How does a nanobody grip a surface made largely of greasy side chains and strand backbone? It must cover the hydrocarbon while giving any buried backbone groups a hydrogen-bond partner. That is the problem at this site on a TlpA family protein disulfide reductase from Gammaproteobacteria.

Target: MDEELTDIKAMKGQTIVINFWATWCPPCRREMTSLEKLYLETKDKDIVVLAVNIGEDIETVFSFINSIEPSPTFPILFDTDALIMEQWNVIGLPTTYVVNPRGMIAYKAIGGREFNHPDILEKVINLKKN

Starting nanobody: QVQLVESGGGLVQAGGSLRLSCAASGYTDSILEVGWFRQAPGKEREGVAAMTLLFDSTLYADSVKGRFTISRDKGKNTVYLQMDSLKPEDTATYYCAATTYGRGGPLYYHWGQGTQVTVSS

A model of the two together, with the target as the first chain:
Amino acid sequence: MDEELTDIKAMKGQTIVINFWATWCPPCRREMTSLEKLYLETKDKDIVVLAVNIGEDIETVFSFINSIEPSPTFPILFDTDALIMEQWNVIGLPTTYVVNPRGMIAYKAIGGREFNHPDILEKVINLKKN
Amino acid sequence: QVQLVESGGGLVQAGGSLRLSCAASGYTDSILEVGWFRQAPGKEREGVAAMTLLFDSTLYADSVKGRFTISRDKGKNTVYLQMDSLKPEDTATYYCAATTYGRGGPLYYHWGQGTQVTVSS
């Protein structure tokens, strides 16, 4: 099941926002500020925000992060061979999944979003409540 | 606090092999990704290999592809770098570093003290 991974289950009890992105993707870059705001508002609430870079190396991503202002502070992970992208049926960038505390995908956003919008924040925070 | 300790470095002849270990302790459940970096005298530190622990996904620098393999032992909180077909230009201090969730920056905030690898011609 590509919507539930074994390692995601190890993070039970947490809501997980997983963003798939690349440095060459303009809407990915445009939404980064709002994703950072979501991260800062939720990181102490058992809510996890992760950004998965697709197909790029460490040096490229380091250079990009250091070149932008403000620089994001959410964790960045690598899917260099795009295997996780394929497993999760990500067909375009950006794509963001919100996984509930039981390890199931609750929301999928294809294309850019304003992640700190009150409607999105409420949905993410309310998944924590069972 | 996450602590990282490298081991397995040493002196080896060109063409030989070494296996480096990066043992993690402390708040290890927060570790999302482990990378290996190296720095030769007079050169900038460079990324060698990395593994995203959440997905078991790996990446490698072009200079080591096909020669180095990153892997992990989930039960021991240890990440390995198997280095085969070693060349004199692989001589460097090797560091492991981790990306964790929470305090710290977005990439590789926690570092070990390093282990020396010397490849003689």
């Amino acid at each position: 099941m590509d919507e539930e991974l074994t390692d995601i289950k190890a993070m039970k009890g947490q809501t997980i926002v997983i963003n798939f992105w690349a440095t060459w993707c303009p809407p990915c870059r445009r939404e980064m500020t709002s994703l950072e705001k979501l991260y800062l508002e939720t990181k102490d609430k058992d809510i996890v925000v992760l950004a998965v870079n697709i197909g790029e190396d460490i040096e490229t991503v380091f250079s990009f992060i250091n070149s932008i202002e403000p620089s994001p502070t959410f964790p960045i992970l690598f899917d260099t061979d795009a295997l996780i992208m394929e497993q999760w049926n990500v067909i375009g960038l950006p794509t963001t999944y919100v996984v509930n505390p039981r390890g199931m995908i609750a929301y999928k956003a294809i294309g850019g979003r304003e992640f700190n919008h009150p409607d999105i924040l409420e949905k993410v925070i309310n998944l924590k409540k069972n | 606090q996450v602590q990282l300790v490298e081991s397995g470095g040493g002196l080896v002849q060109a063409g030989g092999s070494l296996r480096l270990s990066c043992a993690a302790s402390g708040y290890t459940d927060s570790i999302l990704e482990v990378g290996w970096f190296r720095q030769a005298p007079g050169k900038e530190r460079e990324g060698v290999a990395a593994m995203t622990l959440l997905f078991d996904s790996t990446l490698y620098a072009d200079s080591v592809k096909g020669r180095f393999t990153i892997s992990r032992d989930k039960g021991k909180n240890t990440v390995y770098l198997q280095m085969d077909s070693l060349k004199p230009e692989d001589t460097a201090t090797y560091y492991c570093a981790a990306t964790t969730y929470g305090r710290g920056g977005p990439l590789y905030y926690h570092w070990g003290q390093g282990t020396q690898v010397t490849v003689s011609s």

All structures and effects on binding here are computed by a model, not measured. Residues are numbered sequentially along each chain, without an antibody numbering scheme. Every swap is in the binder, and each mutant is built on and compared with the running best, initially the starting nanobody.

What does L32V+T52I+T100R do?

Prediction: Affinity is much lower. Originally, L32 in CDR1 rests on target P75 and L77, T52 in CDR2 hydrogen-bonds to the target's F78 backbone, and T100 in CDR3 grazes P75. The mutant has no reliable pose. Losing the threonine hydroxyl may matter, but the swaps cannot be separated.

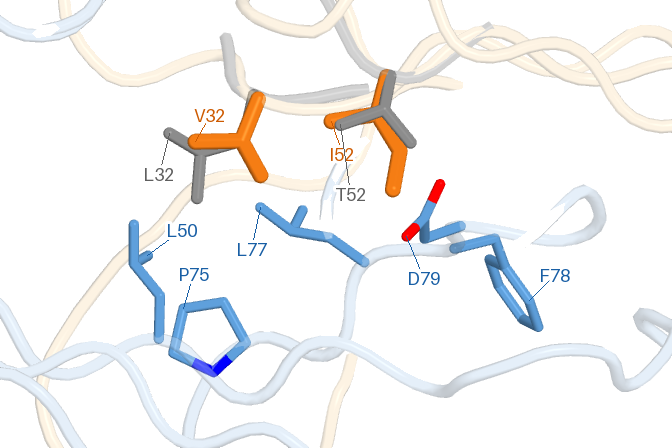
T52I and L32V overlaid on the earlier pose near target P75, L77 and F78, with old side chains gray, new ones orange and target residues blue. Throughout, dashed lines are the polar contacts of just the one model drawn; the discussion ignores those that don't recur across predictions.

How does P106F fare?

Prediction: Affinity falls sharply. This CDR3 proline lies against target P72, T73 and I76 and makes a backbone-to-backbone hydrogen bond with I76. Phenylalanine leaves the placement uncertain, perhaps because proline's compact, rigid ring shapes the loop for that bond.

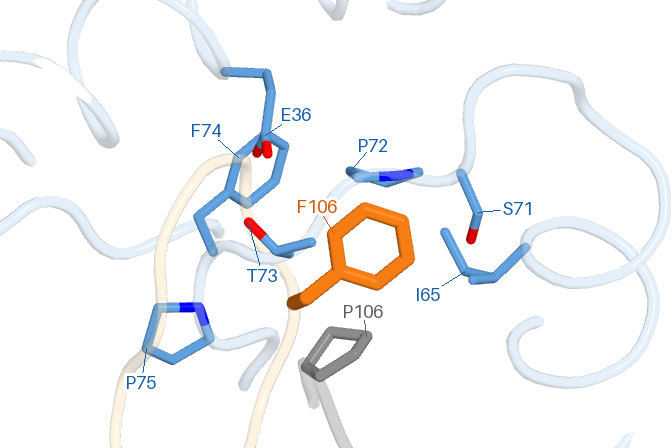
P106F overlaid on the earlier pose beside target P72, T73 and P75.

What about T100E+P106L?

Prediction: The mutant has far lower affinity and no dependable pose. It puts a charge near target P75 and removes the proline beside target I76. Given P106F, the proline's loss is a plausible cause.

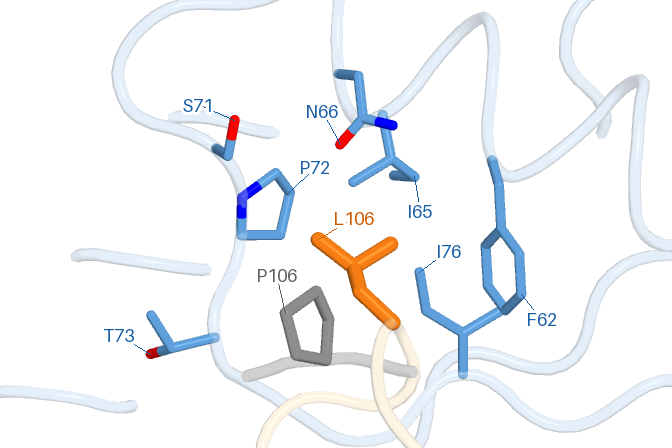
P106L near target P72, T73 and I76.

What comes of L54M+L59H in CDR2?

Prediction: Affinity is far lower. L54 touches target I8 and M11, while L59 meets target I58, F78 and T80. The model cannot settle the mutant in place, and the contacts do not reveal which swap is responsible.

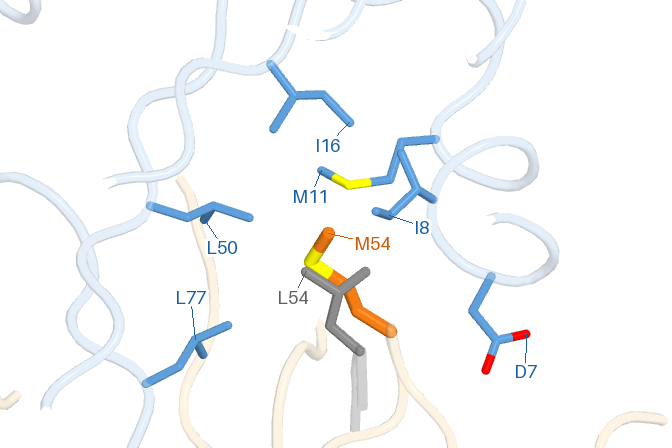
L54M near target I8, M11 and L50.

How does E33D+S57R+G105R compare?

Prediction: Affinity drops steeply. Binder E33 and S57 both hydrogen-bond to the target's F78 backbone, and G105 brushes target T73. No clear pose emerges. Aspartate may be too short for its bond, or the arginines too bulky.

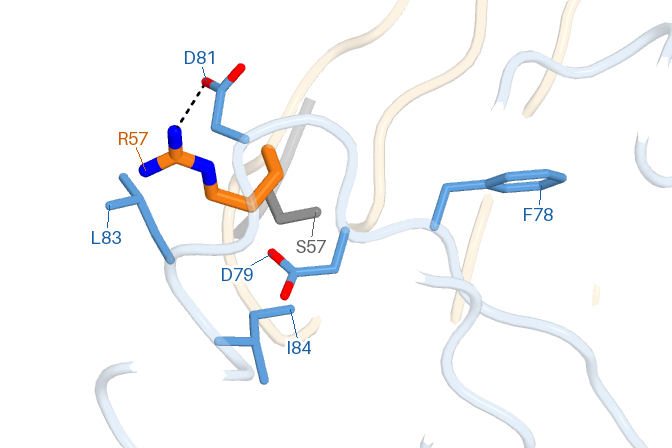
S57R near target F78, D81 and I84.

What happens with L53I?

Prediction: Affinity is higher, and this mutant becomes the running best. Neither side chain at this CDR2 position keeps steady contact with the target. Nearby, however, binder F55 gains target I18 and W88, and S57 gains I84. In exchange, binder E33 stops packing on F78, T52 stops packing on L77, and framework G47 loses its hydrogen bond to target E59. The β-branched isoleucine may act indirectly by reshaping the loop.

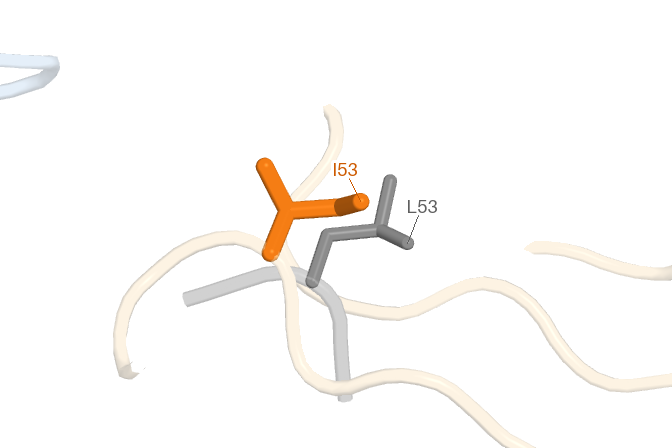
L53I, with no target residue near enough to be drawn.

What does E33D+L59Y do?

Prediction: Affinity is much lower, so the running best stays. E33 still bonds to the target's F78 backbone before the swap, while L59 only skims target F78, T80 and D81. The mutant's pose is unresolved. A shortened acid is again a suspect, though tyrosine could also crowd the site.

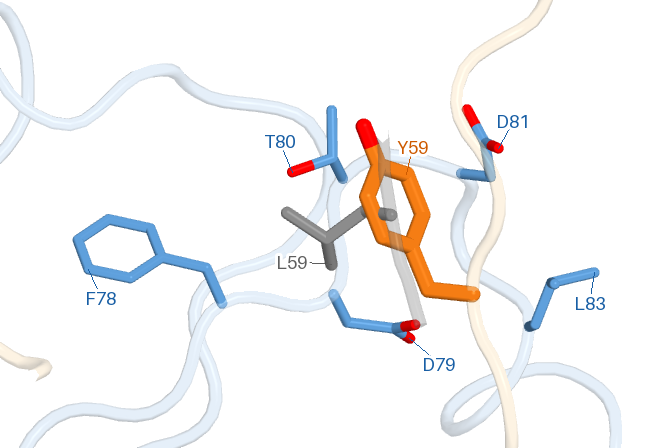
L59Y beside target F78, T80 and D81.

How does L32Y+L54I+Y101F fare?

Prediction: There is a large fall in affinity. In the running best, L32 touches target M11, P75 and L77, L54 touches I8, M11 and L50, and Y101 in CDR3 touches V48 and P75. All remain largely hydrophobic, yet no convincing pose results, suggesting that shape or the Y101 hydroxyl matters too.

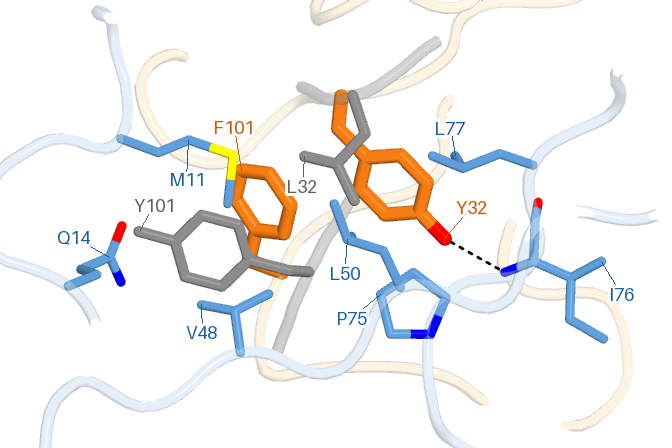
Y101F and L32Y near target M11, V48, P75 and L77.

What about L54F+L107F?

Prediction: Affinity rises, and both swaps are carried forward. F54 keeps target I8, M11 and L50 and adds I16. In CDR3, F107 keeps target V61, F62, I76 and F78 and adds I58. Binder L32 and Y101 also pick up target L50, and L59 picks up T80. The larger rings plausibly fill these nonpolar patches more completely, though their separate contributions are unknown.

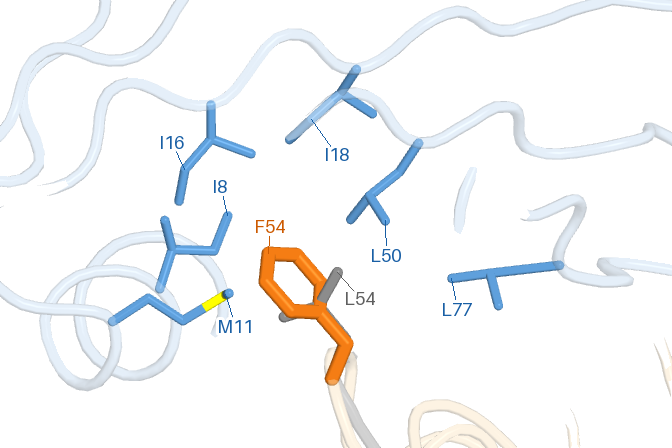
L54F among target I8, M11, I16 and L50.

What comes of T52W+Y101V+P106V?

Prediction: Affinity ends up far lower, with no trustworthy pose. T52 makes only glancing contact with target F78 and I84. Y101, though, now lies against target Y39, V48, L50 and P75 and hydrogen-bonds to the I47 and V49 backbone, while P106 pairs with I76. Disturbing either CDR3 contact could explain the result.

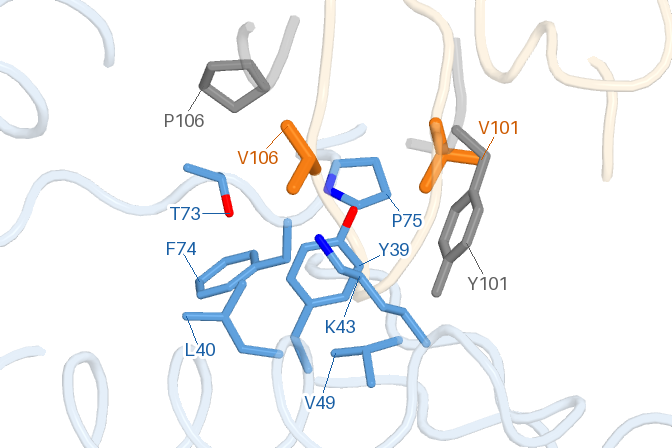
Y101V and P106V overlaid on the earlier pose near target Y39, V49 and P75.

What does Y101L do alone?

Prediction: It lowers affinity greatly. Leucine touches target M11 and V48 but gives up Y39, L50, P75 and the backbone hydrogen bonds. Binder L59 also loses target T80. The site appears to need tyrosine's broad ring, its polar tip or both.

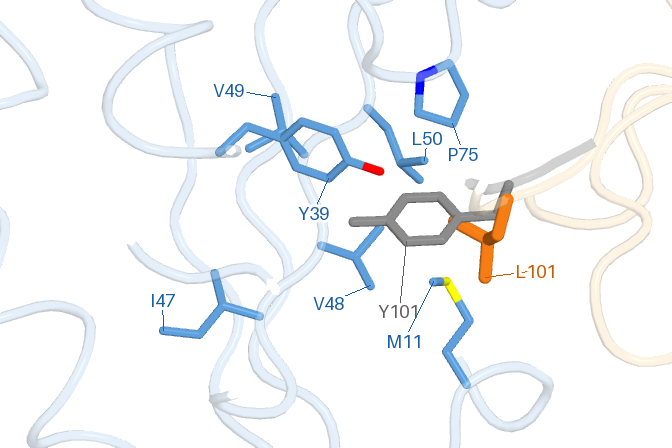
Y101L near target M11, V48 and L50.

And Y101M?

Prediction: Affinity is much lower here too, and the binder's placement becomes doubtful. Methionine is long and flexible, but has neither a ring to lay against target Y39 and P75 nor a hydroxyl for the backbone, which may be why.

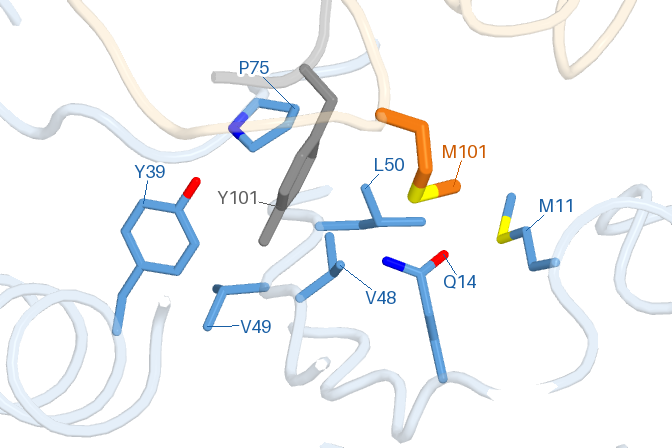
Y101M near target Y39, V48 and P75.

How does F54L+Y101I+Y108F compare?

Prediction: Affinity falls well below that of the running best. L54 retains target I8 and M11 but loses I16 and L50. I101, like leucine, reaches only target M11 and V48. In CDR3, F108 covers target I58 and F78 just as tyrosine does, so the contacts point toward the other two swaps.

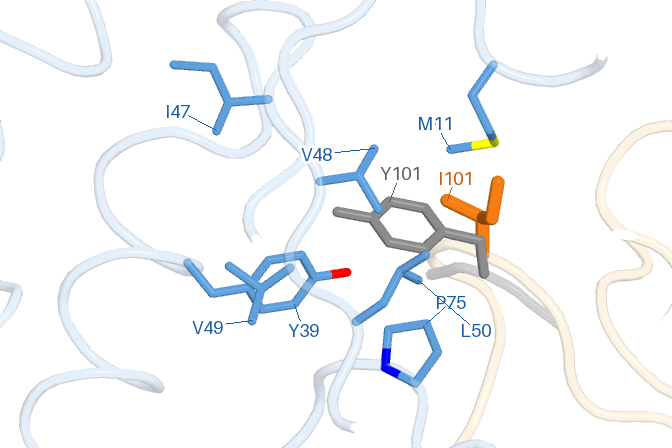
Y101I near target M11, V48 and L50.

What happens with L32P+F54G+Y101R?

Prediction: Affinity is far lower, and the model finds no firm pose. Proline constrains CDR1 where leucine meets target L50, P75 and L77. Glycine removes the ring beside target I8 and M11, and arginine brings charge to tyrosine's mostly nonpolar niche. Any of these could be costly.

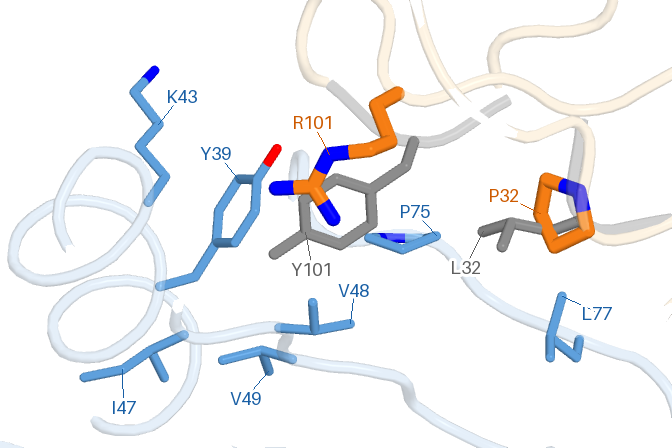
Y101R and L32P overlaid on the earlier pose near target Y39, V48, P75 and L77.

What does S57M+T58F+L59Q in CDR2 do?

Prediction: Affinity is higher, making this the running best. Where serine touches target I84, methionine spans L83, I84 and Q87 on a helix. F58 just grazes target L83, whereas threonine has no steady contact. L59 rests on target F78 and T80; glutamine instead lies along D79 and T80 and hydrogen-bonds to the backbone of F78, T80 and D81. Its amide seems well matched to this polar edge, but no swap can claim the gain alone.

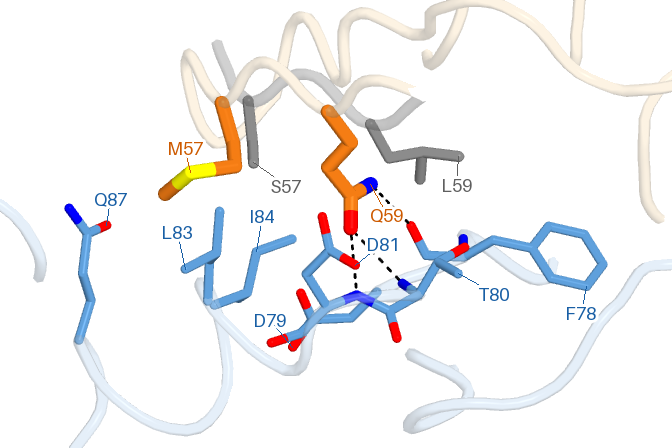
L59Q and S57M beside target F78, T80, D81, L83 and I84.

How does E33D+F55Q+T99P fare?

Prediction: Affinity drops a long way, and the pose is uncertain. Besides shortening E33, the mutant makes F55 polar amid target I18, V52, L77, I84 and W88, which probably sacrifices hydrophobic burial. It also puts proline in CDR3 where T99 skims target P75, I76 and L77.

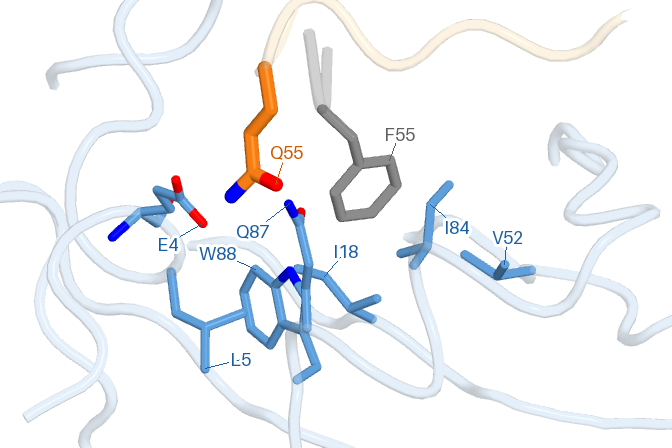
F55Q overlaid on the earlier pose among target I18, V52, I84 and W88.

What about L32Y+Y101P?

Prediction: Affinity is much lower, again without a reliable pose. Tyrosine adds bulk where L32 meets target P75 and L77, while proline cannot reproduce Y101's packing or its bond to the target's V49 backbone. The earlier single swaps suggest that losing Y101 could be enough.

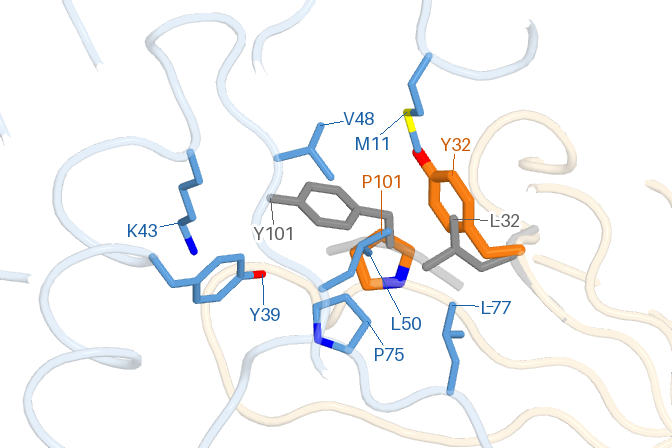
Y101P and L32Y overlaid on the earlier pose near target Y39, V48, P75 and L77.

The best design overall carries L53I+L54F+S57M+T58F+L59Q+L107F. Its predicted affinity is far higher than the starting nanobody's, and its interface is modelled with confidence.

Final nanobody: QVQLVESGGGLVQAGGSLRLSCAASGYTDSILEVGWFRQAPGKEREGVAAMTIFFDMFQYADSVKGRFTISRDKGKNTVYLQMDSLKPEDTATYYCAATTYGRGGPFYYHWGQGTQVTVSS

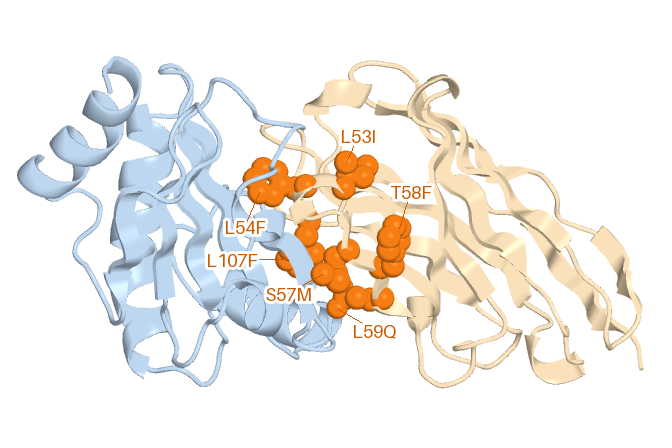
The final complex, with the target pale blue, the binder pale orange and side chains that differ from the start as orange spheres.

So what does this target want from a binder? The predictions favor aromatic rings on its hydrophobic patches: binder F54 against target I8, M11, I16 and L50, F55 against I18, V52 and W88, and F107 with Y108 around I58 and F78. Binder L32 covers target P75 and L77, and M57 reaches the L83–Q87 helix. Isoleucine is preferred to leucine at binder position 53, apparently for an indirect reason.

They also favor partners for the target's backbone: binder Y101 at V49, P106 at I76, E33 at F78 and the Q59 amide along F78 to D81. Framework K65 adds a salt bridge to target D81.

The clearest thing to avoid is replacing Y101 or P106, since single swaps at each sharply lower predicted affinity. Shortening E33, enlarging L32 and stripping the rings from positions 54 or 55 also look unfavorable, although those changes appear only alongside others.